Researcher: The site on the nucleotide exchange factor GrpE from Spirosoma mixes exposed strand backbone, hydrophobic side chains and charges of both signs. How does a minibinder accommodate all three?

The target is: MRPLVDIANQVHALEKKAEKDKQAGSGYNRPLQRIRQALLELGVSYHSPDGERYSETRTDVEASVAGESTDNLTITQVIKPIVTINGQIVQAGIVIVESV

The starting binder is: VARREGFHFYFLPRRPFGSPEERYRFYEERARAFLDYFEDALADGDDRERILELAYGAYDFLRSQRRVQRRFEPRFERIFAQ

Here is the predicted structure of the unmutated complex.
Amino acid sequence: MRPLVDIANQVHALEKKAEKDKQAGSGYNRPLQRIRQALLELGVSYHSPDGERYSETRTDVEASVAGESTDNLTITQVIKPIVTINGQIVQAGIVIVESV
Amino acid sequence: VARREGFHFYFLPRRPFGSPEERYRFYEERARAFLDYFEDALADGDDRERILELAYGAYDFLRSQRRVQRRFEPRFERIFAQ
Repeated sequence: MRPLVDIANQVHALEKKAEKDKQAGSGYNRPLQRIRQALLELGVSYHSPDGERYSETRTDVEASVAGESTDNLTITQVIKPIVTINGQIVQAGIVIVESV
Repeated sequence: VARREGFHFYFLPRRPFGSPEERYRFYEERARAFLDYFEDALADGDDRERILELAYGAYDFLRSQRRVQRRFEPRFERIFAQ
């Protein structure tokens, strides 16, 4: 299970890099999509919860708060994605949350 | 480099730890994940000031977990020297 989680972490990291590279654009998107699909066929999915609201009731992430306030926390950095294998979360997302 | 007044970095642990070893593994894994992230972001030329602010916050918080802090001090110091 760890090798599949490690692969999911690296594919997620590559997708984030591809999103930031406006000039290189879509050159990596098709290969990354194919890798993501192969992982799904192995029962492995991952989710990057950036931009989502954080509340203490969600159990799919482990948060670190950055900044001055703890009100209205939003996920602003995704250190590791939420990884699910065969319908079960095997890695909680590791995220940074901020009051925005 | 001075931290911004009022800026803090907190972990929000979800559950109590069952042993000192479990606590060490939790913080060691998170410190490693943060360092991997910070190093990669700096290499990519991301917002350097923001990444350093987060790294200082994480390092400062680890004063409460000194075994982990000492384990990763060389990596944090290299980031700070950027």

Modeller: It pairs a strand with the target's sheet and sets two helices against the neighbouring surface. All structures and outcomes here are computed, not measured.

Researcher: In the binder's first helix, F26 grazes target E62. Is F26→Y a gain-of-affinity substitution?

Modeller: Yes, predicted affinity improves, and this becomes the incumbent, the design that subsequent trials build on and are compared with. The added hydroxyl hydrogen-bonds to E62, while binder R30 loses its salt bridge there. That exchange alone does not establish the cause.

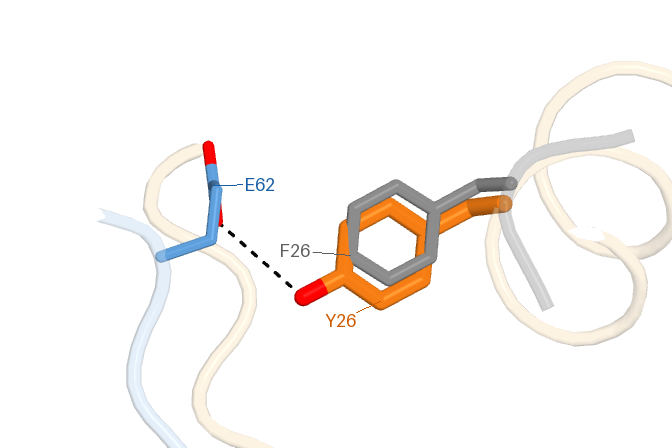
F26→Y beside target E62, with the old side chain gray, the new one orange and target residues blue. These views use one predicted model apiece and draw its polar contacts as dashes; the text counts only contacts that most of the models share.

Researcher: Binder loop residue H8 makes a backbone hydrogen bond with target G67. Does H8→R disrupt association?

Modeller: No, modelled association is unaffected, and H8 stays. Arginine keeps the bond, presumably because it needs only backbone atoms.

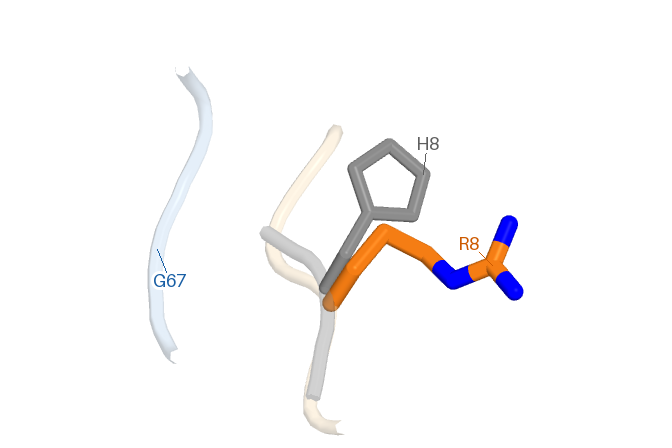
H8→R beside target G67.

Researcher: On the binder's strand, F11 brushes target A63 and S64. True or false: F11→L would boost affinity.

Modeller: False; predicted affinity stays level, so F11 remains. Leucine rests against S64, but binder F34 loses contact with target S64 and I94, so gains and losses may cancel.

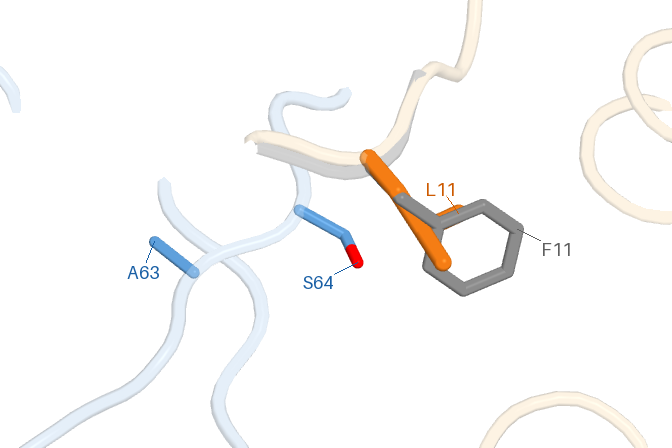
F11→L beside target A63 and S64.

Researcher: A33, in the binder's first helix, scarcely reaches target I79, K80 and I94. What would you expect A33→R to do to binding?

Modeller: Probably weaken it greatly, so the incumbent stands. Arginine contacts I94 but comes close to target R2, and binder Y37 loses its packing against target Q77. Repulsion between positive charges is a likely cause.

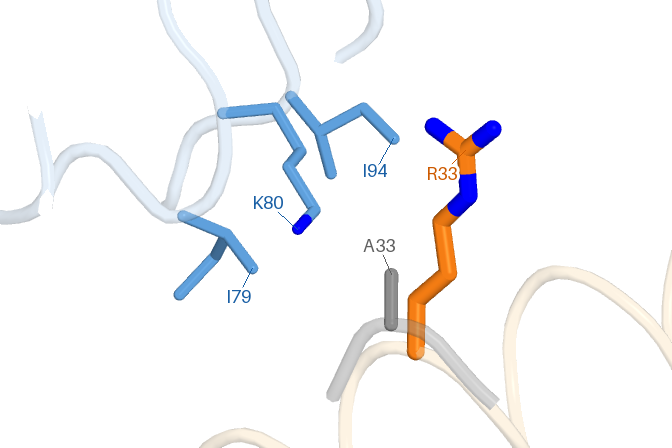
A33→R beside target I79, K80 and I94.

Researcher: Binder loop residue E5 only skims target E68. Is E5→R a gain-of-affinity substitution?

Modeller: No, computed affinity is unchanged, and E5 stays. Arginine finds no stable partner on the target, which may be why reversing the charge matters so little.

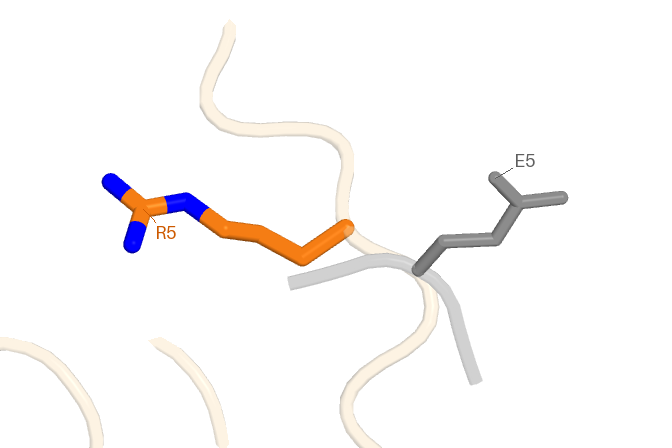
E5→R, with the old binder laid onto the new pose and no target residue near enough to draw.

Researcher: Binder Y26 hydrogen-bonds to target E62. Does Y26→I disrupt association?

Modeller: No, predicted association is unaffected, and Y26 is retained. Isoleucine makes no lasting target contact, but binder R30 regains its salt bridge with E62, perhaps compensating. The tyrosine's hydrogen bond therefore looks dispensable.

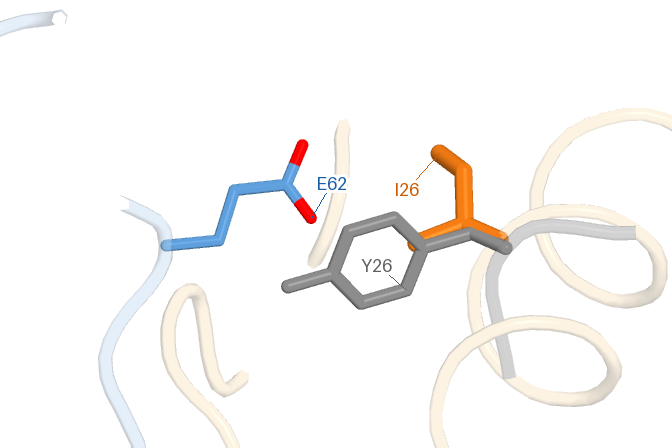
Y26→I beside target E62.

Researcher: D40, in the binder's first helix, forms a salt bridge with K17 on a target helix. True or false: D40→A would boost affinity.

Modeller: False; modelled affinity stays level, and D40 remains. Alanine gives up the bridge. Binder D44 also pairs with K17, which may cushion the loss.

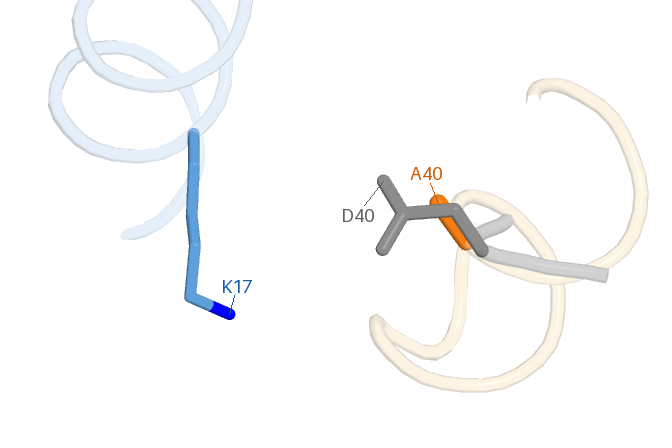
D40→A beside target K17.

Researcher: Binder loop residue F7 lies against target A66 and G67. What do you expect from F7→Y?

Modeller: Probably no change in binding, so F7 stays. Tyrosine covers the same residues, suggesting that the ring supplies the contact and the hydroxyl adds little.

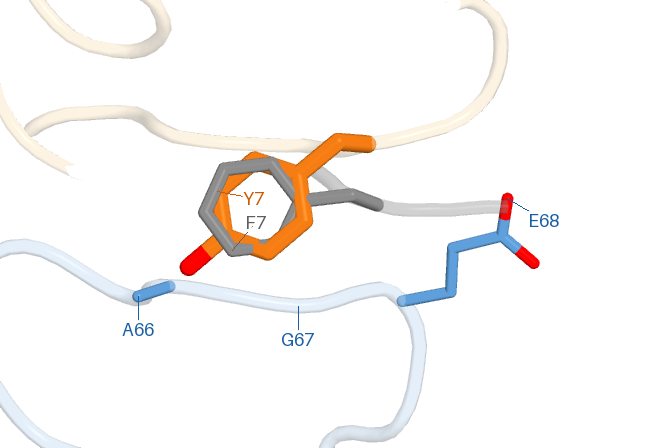
F7→Y beside target A66, G67 and E68.

Researcher: Binder strand residue Y10 meets target V65 through both packing and a backbone hydrogen bond. Does Y10→L gain affinity?

Modeller: No, predicted affinity is unchanged in this trial, and Y10 stays. Leucine loses the packing but keeps the hydrogen bond, so strand pairing may matter more than the ring.

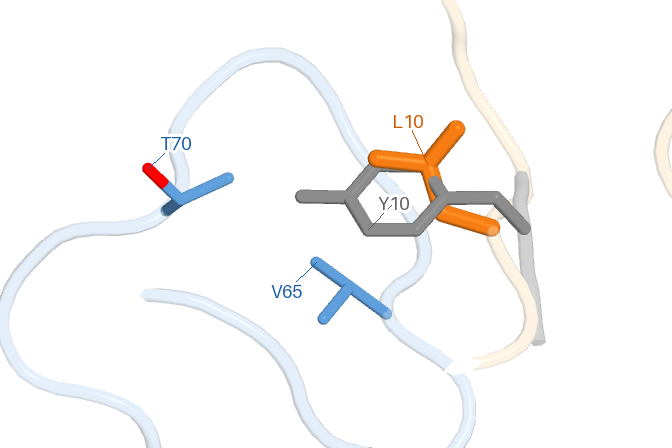
Y10→L beside target V65 and T70.

Researcher: In the incumbent, loop residue R14 leans on target T59 and E62. Does R14→S disrupt association?

Modeller: No, computed association is unaffected, and R14 remains. Serine hydrogen-bonds to E62 through both backbone and side chain, plausibly replacing what the longer arginine provides.

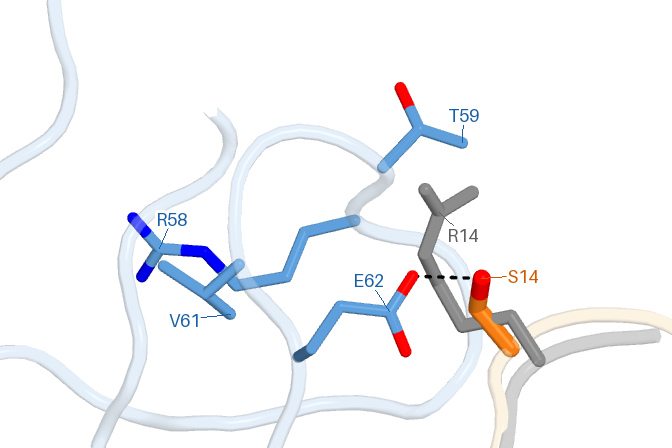
R14→S beside target R58, T59, V61 and E62.

Researcher: Binder D40 still pairs with target K17. True or false: D40→W would boost affinity.

Modeller: False; predicted affinity holds level, and D40 stays. Tryptophan spreads across target A13, K16 and K17. Since aspartate, alanine and tryptophan fare alike, this position seems tolerant.

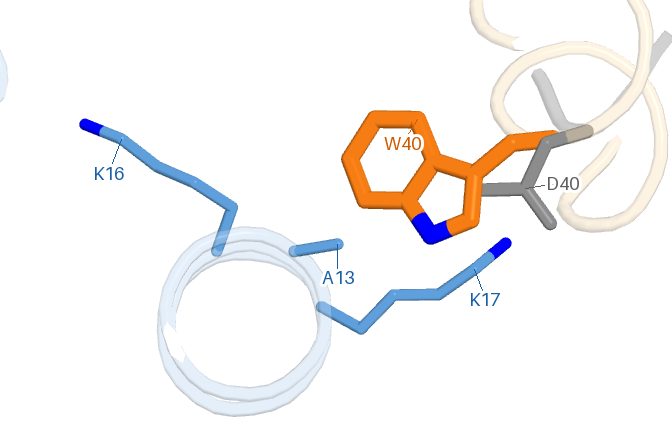
D40→W beside target A13, K16 and K17.

Researcher: Binder A33 has only glancing contact with target I79, K80 and I94. What would you expect A33→D to do to binding?

Modeller: Probably strengthen it, and this becomes the incumbent. Aspartate nestles against K80 and forms a salt bridge, although binder R30 and F34 lose contact with I94. A preference for negative charge here would explain both this result and arginine's.

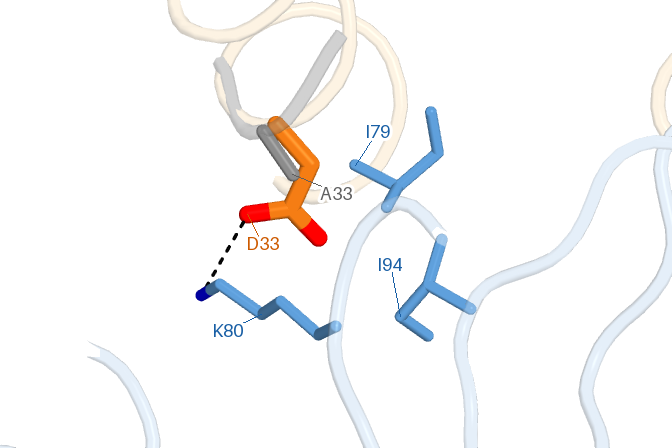
A33→D beside target I79, K80 and I94.

Researcher: On the incumbent's strand, F9 sits against target S64. Is F9→Y a gain-of-affinity substitution?

Modeller: No, it reduces predicted affinity, so F9 stays. Tyrosine touches target S64, A66 and I96, and these wider contacts do not explain the loss. One possibility is the cost of partly burying an unpaired hydroxyl.

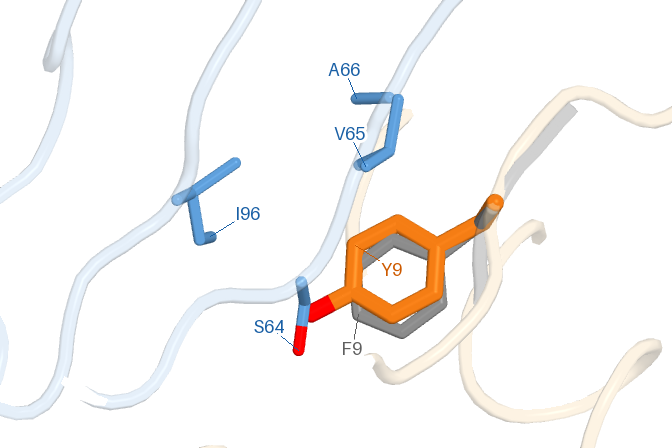
F9→Y beside target S64, V65, A66 and I96.

Researcher: F34, in the binder's first helix, presses against target S64, I79 and I96. Does F34→S disrupt association?

Modeller: No, association is predicted to improve, making this the incumbent. Serine only grazes I79, but binder R30, F38 and L54 gain packing against target I94, I96 and Q77, respectively. Removing the bulky ring may let both helices settle against the sheet.

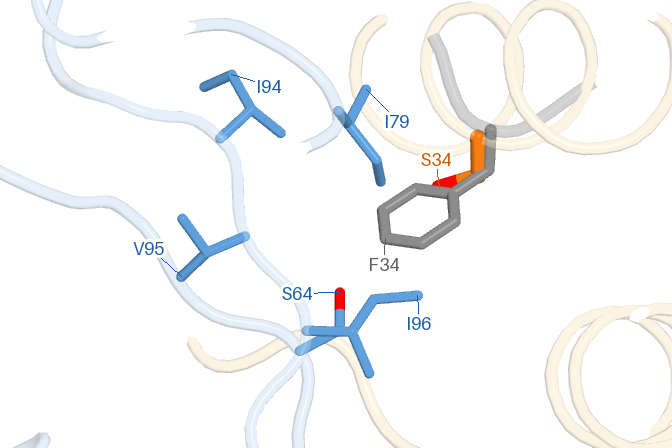
F34→S beside target S64, I79, I94, V95 and I96.

Researcher: R50, in the binder's second helix, forms a salt bridge with target E98. True or false: R50→L would boost affinity.

Modeller: False; computed affinity stays level, and R50 remains. Leucine just brushes target Q77, while binder F38 and L54 lose their packing against target I96 and Q77. The contacts do not explain why these losses cost so little, which also cautions against crediting that packing for the S34 gain.

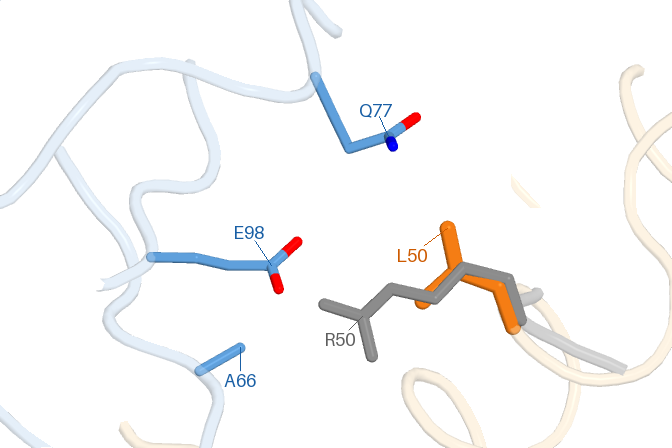
R50→L beside target A66, Q77 and E98.

Researcher: F38, in the binder's first helix, rests on target I96. What do you expect F38→W to do to binding?

Modeller: Probably nothing, so F38 stays. Tryptophan hardly reaches I96, and binder D44 and L54 lose some packing. The larger ring appears to be accommodated without improving the fit.

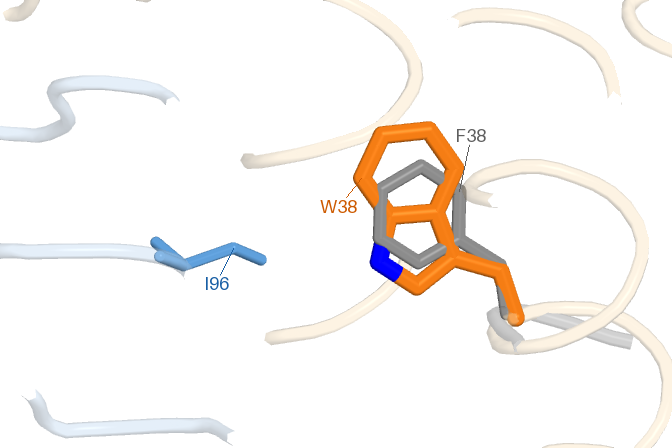
F38→W beside target I96.

Researcher: Which design ranks highest overall?

Modeller: The one carrying F26→Y, A33→D and F34→S, which is predicted to bind far better than the start, with a confidently modelled interface.

Its sequence is: VARREGFHFYFLPRRPFGSPEERYRYYEERARDSLDYFEDALADGDDRERILELAYGAYDFLRSQRRVQRRFEPRFERIFAQ

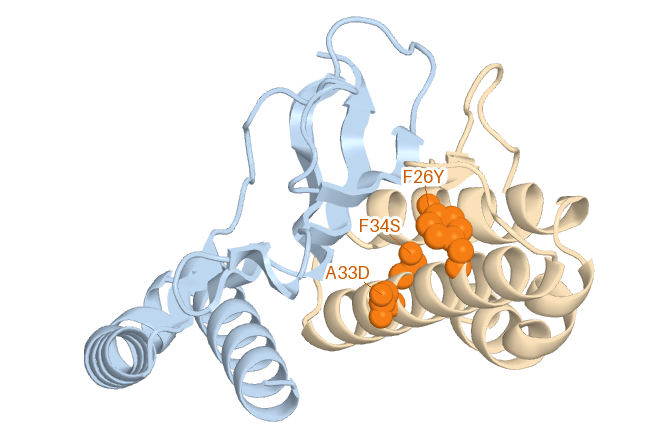
The whole final complex, with the target pale blue, the binder pale orange and side chains that differ from the start as orange spheres.

Researcher: What does this target want from a binder?

Modeller: The predictions favor a design in which binder H8, Y10 and L12 pair by backbone with target G67, V65 and A63. Binder F7 covers target A66 and G67, and binder F9, F38 and L54 gather around target I96. Binder Y37 lies on target I79 and hydrogen-bonds to target Q77. Around this core, binder arginines meet target E62 and E98, and binder aspartates meet target K17 and K20. Several of these positions are never varied, so their importance is inferred from contacts alone.

The clearest predicted preferences on the binder are an acidic side chain at 33 facing target K80, a small one such as serine at 34, and tyrosine over phenylalanine at 26, where isoleucine does about as well as tyrosine. The salt bridges at 40 and 50 look individually expendable. The predictions favor avoiding positive charge at 33, a bulky ring at 34 and an added hydroxyl on the ring at 9.